# Nanobody variants against an Azonexaceae LPxTG domain-containing protein

The target is the Gram-positive cocci surface proteins LPxTG domain-containing protein from Azonexaceae.

Target sequence: MGLLAALVLSAAAVAGETPPMSVAVAESEHFEAVGRLTPEGMSWYVDYADSNAPVLNAELELEAGGQSVKARFRPERGDYLVADEKWLQPLRRPGEHPMALTLIAGEDSDLLSGELRVEAPDAAASGAMLSQPAGWAALVLGVGGLLVWLWRRRSKGGA

Starting nanobody, numbered sequentially along the chain: DVQLVESGGGLVQAGGSLRLSCAASGFTFSTVKMYWGRQAPGKGREWVSFINPSGSKRAYASSVKGRFTISRDNAKNTLYLQMNNLKPEDTALYYCAKQTEEGDYYEYSWGQGTQVTVSS

Here is the predicted structure of the unmutated complex.
């Protein structure tokens, strides 16, 4: 059940906040997992699909882009953290990142298929025309032209 | 050098069975997690199944659970995939993969693959 992912998205929509820019969902017949990129790394919560009970103290490996990493279970939070920023850096780029999870939970083993979706920042919210190459070019040309024009007026006065 | 050589693919009618083999060399097979993956035409690569070194932990993608069985023979350095009740959507290039530790990550070495085509 994607309840946790739905709750996160619903809470953001209700509060009028911009939806989270990165959320991953992975699932199988027996397990559901929701992942988010945070300042600490990528945090995953894993639940049994039929009971919504948390899957605790499991072995969780994540694969993306042909490389995988083990997540560390955090008992105090009930989640699994990937803190390796070198593995995470490609996943922070906007786009769709296919992912696979290998889960070993006691006697249960499963493969979960999923995707991390990272949305591009709202260009209007960033408001940064000057962060665009065209914006920088226009600024440089405008300032340069004004300086040349002022310089030429001074040169005529100096004769 | 790591070598993974798949065999046992072919053309089969829906409802049929095939057994894939992956002959492994160039590494200590018995200590390594092994995977079957597949790629259908025009689609991304997907994992089908994995098996731990001893064979005691096995898992399957939901689309094949109950129909496919992964196994390994560590004495023969061979990985198997028994595929029963095949469906046209199982048509794909099937390949085995081994996990390779690369510093702080795991990477995969892949075989060349064996084609499975399921006709209706």
């Amino acid at each position: 059940m994607g309840l946790l992912a739905a709750l996160v998205l619903s809470a953001a929509a209700v509060a009028g906040e911009t939806p989270p820019m990165s959320v991953a969902v992975a699932e199988s017949e027996h397990f559901e997992a929701v992942g988010r990129l945070t300042p600490e790394g990528m945090s995953w919560y894993v639940d049994y699909a039929d009971s919504n009970a948390p899957v605790l103290n499991a072995e969780l490996e994540l694969e993306a882009g042909g490389q995988s990493v083990k997540a560390r279970f955090r008992p105090e939070r009930g989640d699994y953290l990937v803190a390796d920023e070198k593995w995470l850096q490609p996943l922070r780029r906007p786009g769709e990142h296919p992912m696979a999870l290998t889960l070993i939970a006691g006697e249960d083993s499963d493969l979960l298929s999923g995707e991390l979706r990272v949305e591009a920042p709202d260009a209007a919210a960033s408001g940064a025309m000057l962060s665009q190459p065209a914006g920088w070019a226009a600024l440089v040309l405008g300032v340069g032209g004004l300086l040349v024009w002022l310089w030429r007026r001074r040169s005529k006065g100096g004769a | 050098d790591v070598q993974l050589v798949e065999s046992g693919g072919g053309l089969v009618q829906a409802g049929g069975s095939l057994r894939l083999s992956c002959a492994a060399s160039g590494f200590t097979f018995s200590t390594v997690k092994m995977y079957w993956g597949r790629q259908a035409p025009g689609k991304g690569r997907e994992w089908v199944s994995f098996i731990n070194p001893s064979g005691s932990k096995r898992a399957y993608a939901s689309s094949v659970k109950g129909r496919f069985t992964i196994s390994r023979d560590n004495a023969k350095n061979t990985l198997y995939l028994q595929m029963n009740n095949l469906k046209p959507e199982d048509t794909a290039l099937y390949y085995c993969a081994k996990q390779t530790e690369e510093g702080d990550y795991y990477e995969y070495s892949w075989g060349q693959g064996t084609q499975v085509t399921v006709s209706s």

All structures and binding outcomes below are computational estimates, and none has been measured.

## CDR2 and CDR3 along the target's strands

Trial 1 combines R58→K in CDR2 with Y105→K in CDR3 and is predicted to destabilize the starting complex greatly. Binder R58 only grazes target S109, whereas Y105 rests against target Q67, D84, K86 and W87 and hydrogen-bonds to the backbone of K86 and W87. The variant cannot be placed reliably. Trading the ring for a positive charge near target K86 is a plausible cause, although the replacements are not tested separately.

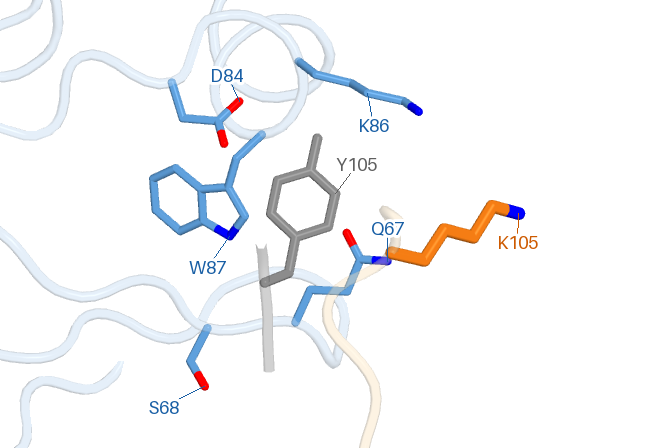
Y105→K laid onto the earlier pose near target Q67, D84, K86 and W87, with the old side chain gray, the new one orange and target residues blue. Only one of the repeated predictions is pictured each time, with dashes for its possible hydrogen bonds; the text goes by what most predictions agree on, which may be fewer bonds.

In trial 2, A59→F in CDR2 underperforms badly in silico, so the starting design remains the current lead. The alanine methyl lies against target D110, and the phenylalanine variant has no dependable pose. There may be too little room for a ring against this strand.

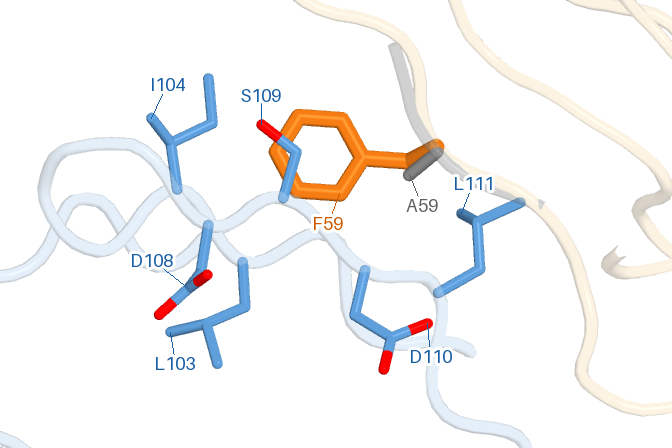
A59→F laid onto the earlier pose beside target S109, D110 and L111.

Trial 3, E107→Q in the binder's CDR3, is predicted to stabilize the complex and becomes the current lead. Glutamine keeps the glutamate's packing against target Q67 but loses its hydrogen bond. Elsewhere, binder Y35 and Y105 gain hydrogen bonds to target T102 and D84, respectively, while binder Q99 loses its bond to target S68. Removing a negative charge may help at a site rich in acidic residues.

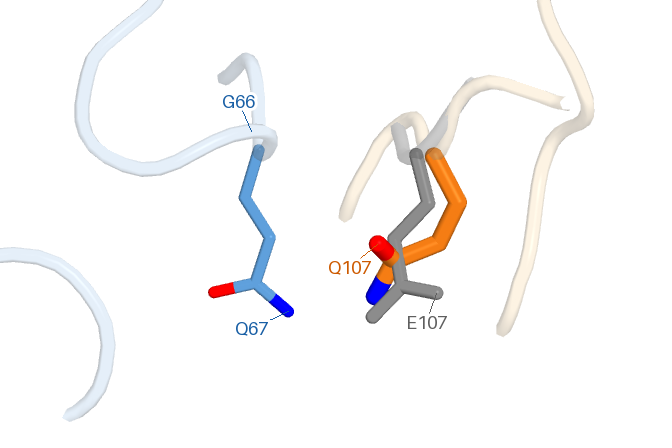
Binder E107→Q beside target G66 and Q67.

Trial 4 pairs Y105→I with Y106→E in CDR3 and underperforms the current lead by a wide margin in silico. Before the change, binder Y105 covers the patch around target W87, while Y106 lies against target E61 and S68 and forms a backbone-to-backbone hydrogen bond with S68. No credible pose emerges afterward. A glutamate at 106 could be repelled by target E61, but this trial alone cannot apportion the loss.

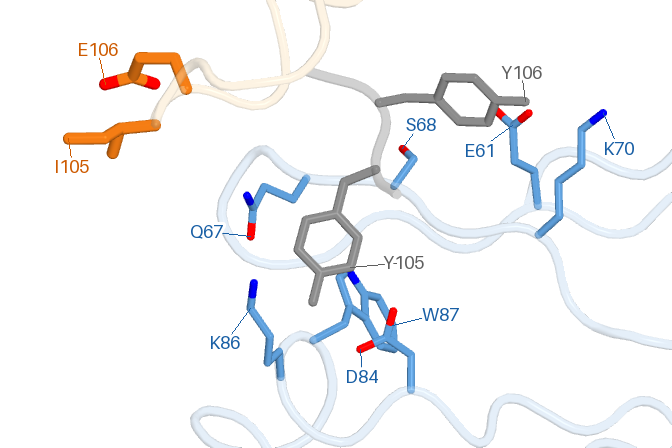
Y105→I and Y106→E laid onto the earlier pose near target E61, S68, K70, D84 and W87.

Trial 5 introduces A59→N in CDR2, which is predicted to destabilize the complex severely. In the current lead, the alanine fits against target S109, D110 and L111, while the variant's placement is uncertain. Even a modestly larger, polar side chain appears hard to accommodate here.

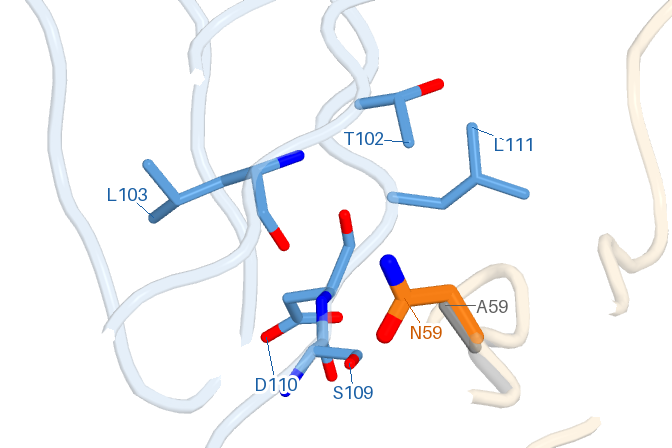
A59→N laid onto the earlier pose near target S109, D110 and L111.

## CDR3 against the target's strands and helix

With Y108→Q, trial 6 underperforms sharply in silico. Binder Y108 lies over target G66 and S68 and hydrogen-bonds to S68, and the glutamine variant yields no trustworthy pose. A flat ring probably covers these small residues in a way that a flexible amide cannot.

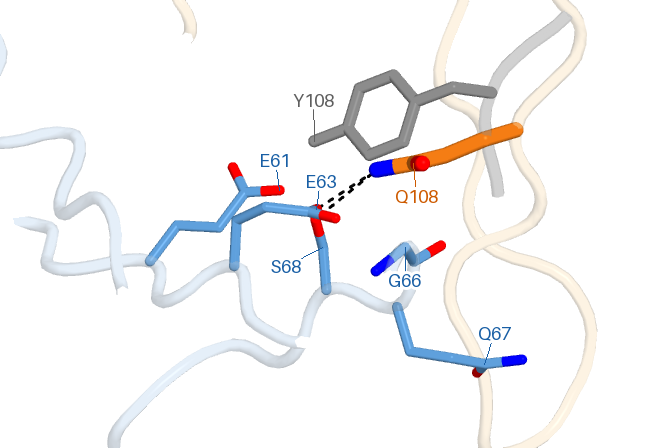
Y108→Q near target E63, G66 and S68.

Trial 7 makes Y105→I alone, outperforms the current lead in silico and is carried forward. Isoleucine retains the packing against target Q67, D84 and the helical K86 and W87. The tyrosine's hydrogen bonds to D84 and the W87 backbone disappear, as does the bond from binder Y35 to target T102. Compact nonpolar packing thus seems more valuable here than hydrogen bonding. The result also implicates Y106→E in the loss in trial 4.

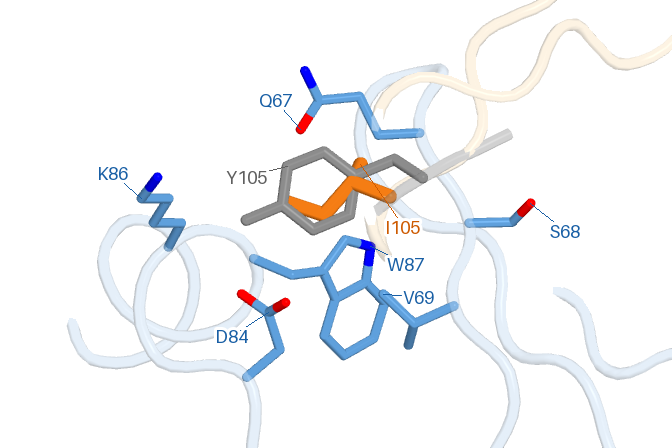
Y105→I against target Q67, D84, K86 and W87.

In trial 8, Q99→S is predicted to destabilize the complex greatly. Binder Q99 hydrogen-bonds to target E61, whereas serine makes no lasting contact with the target. Serine can also donate a hydrogen bond, but it is probably too short to reach this carboxylate.

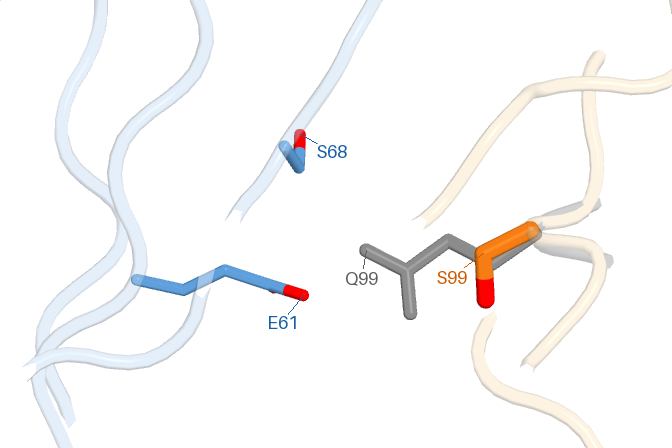
Q99→S near target E61 and S68.

Trial 9, I105→E, underperforms heavily in silico. The isoleucine contacts target Q67, D84, K86 and W87, but the variant's contacts cannot be assigned with confidence. A carboxylate is likely to be costly to bury beside W87 and the acidic D84, even with K86 nearby.

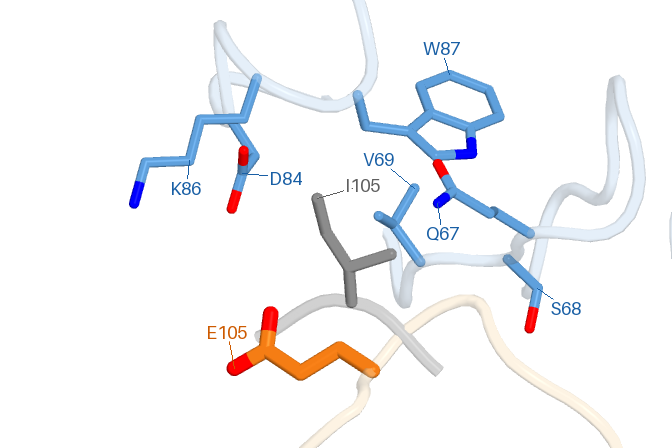
I105→E laid onto the earlier pose near target Q67, D84, K86 and W87.

## CDR2 at target S109 and D110

Trial 10 makes the replacement A59→W and is predicted to destabilize the complex strongly. The alanine sits against target S109 and D110, and no convincing pose is found with tryptophan. As with phenylalanine, the bulk would probably push CDR2 away from the strand.

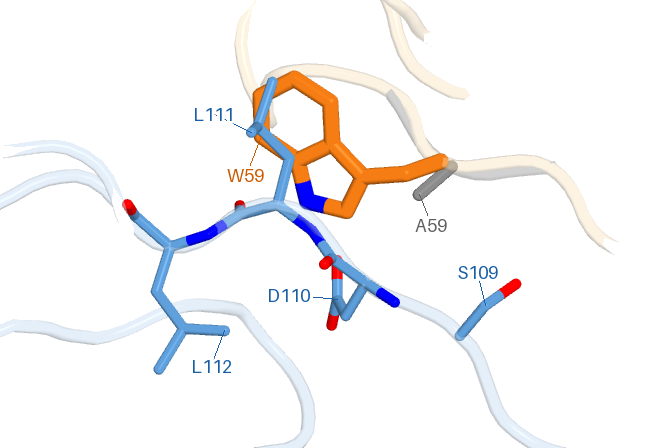
A59→W laid onto the earlier pose beside target S109, D110, L111 and L112.

Trial 11 repeats A59→N, now with isoleucine at binder position 105, and substantially underperforms in silico. Alanine's fit against target S109 and D110 again gives way to an unresolved pose. The poor results with both amide and aromatic side chains suggest that size is the main constraint.

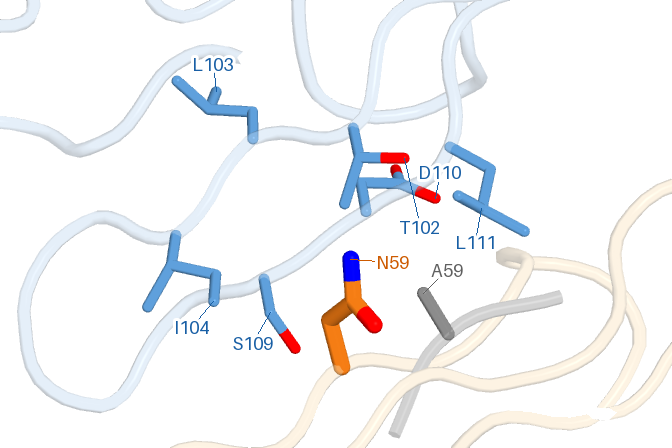
A59→N near target I104, S109, D110 and L111.

## CDR3 around target Q67 and D84, and CDR2 near the target's G106 loop

In trial 12, Y108→F performs about level with the current lead in silico and is not adopted. Phenylalanine preserves the packing against target E63, G66 and S68 but cannot hydrogen-bond to S68. Contacts from binder F50 to target I104 and from binder A59 to target S109 also lapse. Set beside the glutamine result, this suggests that the ring matters much more than its hydroxyl.

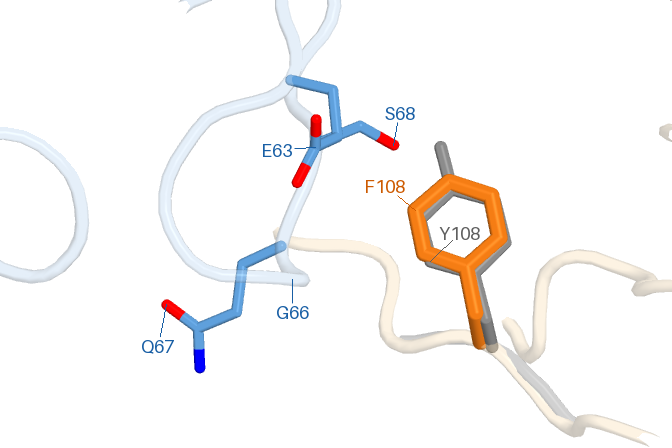
Y108→F against target E63, G66 and S68.

Trial 13 combines R58→T with I105→L, and the pair is predicted to destabilize the complex greatly. Binder position 58 keeps its backbone hydrogen bond to target S109. Leucine still touches target D84 and W87, but it exchanges Q67 and K86 for V69. Branching farther from the backbone may fit this patch less well, although a cost from losing the arginine cannot be excluded.

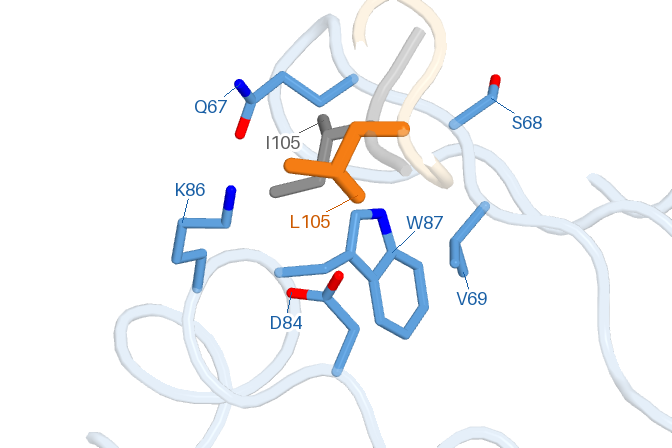
I105→L near target Q67, V69, D84, K86 and W87.

Trial 14 pairs D104→S with Q107→T in CDR3 and is predicted to stabilize the complex, giving a new current lead. Binder D104 holds a negative charge close to target D84, whereas serine hydrogen-bonds to that residue. At binder position 107, glutamine's packing against target Q67 dwindles to light contact between threonine and target G66 and Q67. Turning repulsion into a hydrogen bond is a plausible explanation, but neither replacement is tested alone.

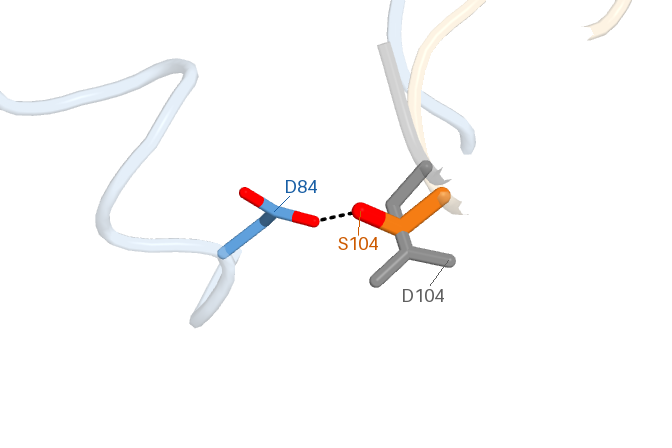
D104→S beside target D84, with the old binder laid onto the new pose.

S104→Y, in trial 15, underperforms in silico. The serine's hydrogen bond to target D84 is lost, and tyrosine only brushes target S68, V69, K70 and D84. Binder Y106 also loses its packing against target K70. The larger side chain seems to offer little in return for a well-placed small hydroxyl.

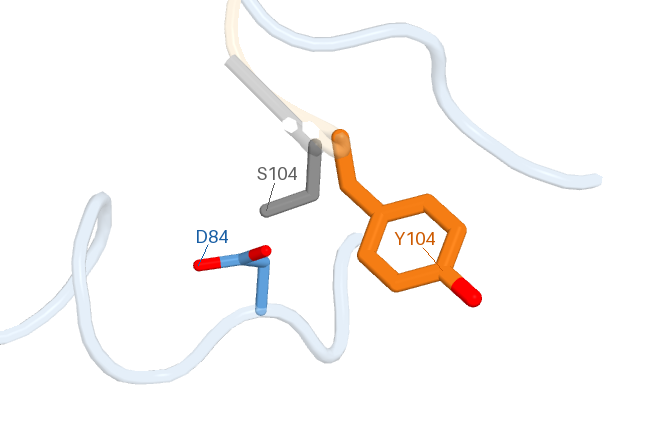
S104→Y beside target D84.

Trial 16 makes K57→F in CDR2 and is predicted to destabilize the complex. Binder K57 lies along target I104, hydrogen-bonds to the backbone of target G106 and forms a salt bridge with target E107. Phenylalanine contacts target I104, E107, D108 and S109 but supplies neither polar interaction. Broader packing apparently does not compensate for a positive charge at this acidic loop.

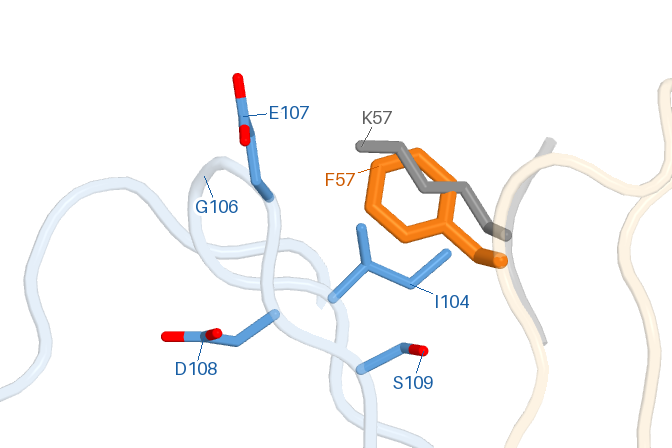
K57→F near target I104, G106, E107, D108 and S109.

## CDR3 beside target W87

In trial 17, I105→T underperforms the current lead in silico. Threonine keeps contact with target W87 and picks up V69, but loses isoleucine's contacts with Q67, D84 and K86. It shares isoleucine's β-branching, yet is probably too short and polar to cover the patch.

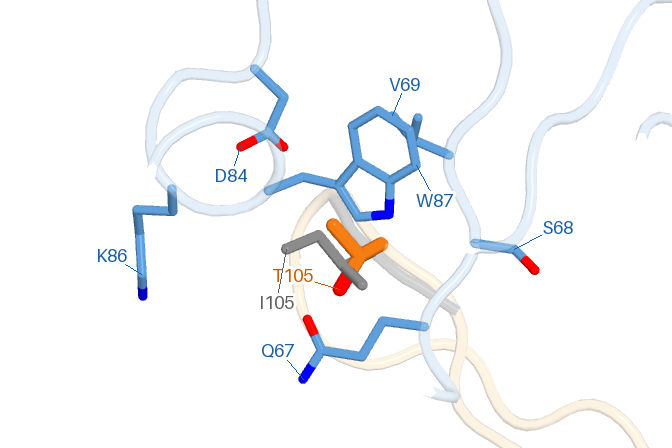
I105→T near target Q67, V69, D84, K86 and W87.

Trial 18, I105→Q, is predicted to destabilize the complex severely. Like threonine, glutamine contacts target V69 and W87 while giving up Q67, D84 and K86. Binder Y106 also loses its packing against target K70. The larger penalty may reflect a side chain that is polar and also lacks a compact, branched shape.

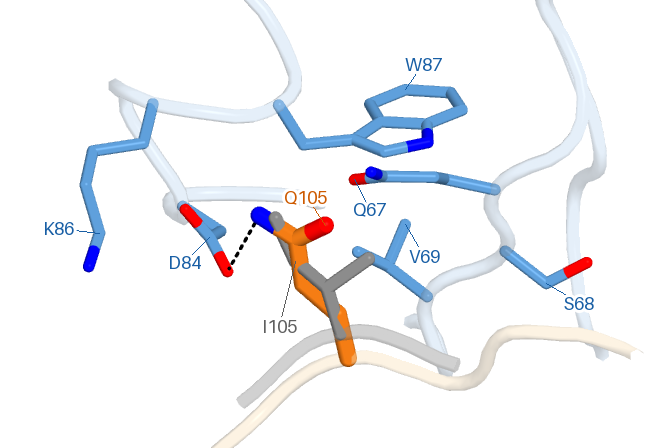
I105→Q near target Q67, V69, D84, K86 and W87.

## The complete interface

The best design is the one from trial 14, which differs from the start by D104→S, Y105→I and E107→T, the last by way of glutamine. It far outperforms the starting nanobody in silico, and its interface is predicted with moderate confidence.

Final sequence: DVQLVESGGGLVQAGGSLRLSCAASGFTFSTVKMYWGRQAPGKGREWVSFINPSGSKRAYASSVKGRFTISRDNAKNTLYLQMNNLKPEDTALYYCAKQTEEGSIYTYSWGQGTQVTVSS

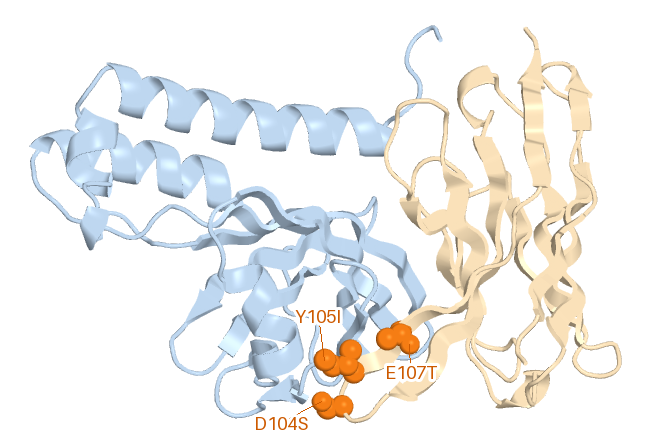
The whole final complex, with the target pale blue, the binder pale orange and the side chains that differ from the start as orange spheres.

The predictions favor a binder that meets this target's acidic residues with positive charges and hydrogen-bond donors. Binder K57 pairs with target E107, Q99 reaches target E61, and the small S104 bonds to target D84. Several positions that are never varied also contribute contacts in the model. Binder K33 and K65 form salt bridges with target E61 and D110, respectively, and Y35 hydrogen-bonds to target E61 and T102. Binder W47 and F50 cover the surface around target L111.

For packing, the predictions favor a nonpolar, β-branched isoleucine at binder position 105 and a small alanine at 59. They favor an aromatic ring at 108, with or without its hydroxyl, and keeping tyrosine at 106. At binder position 107, a neutral residue is preferred to glutamate.

The predictions disfavor added bulk at binder positions 59 and 104, a shortened side chain at 99, polar or charged substitutes for isoleucine at 105, and loss of the charge at 57 or the ring at 108. They also argue against acidic side chains across binder positions 104 to 107, the stretch of CDR3 that runs past target E61 and D84.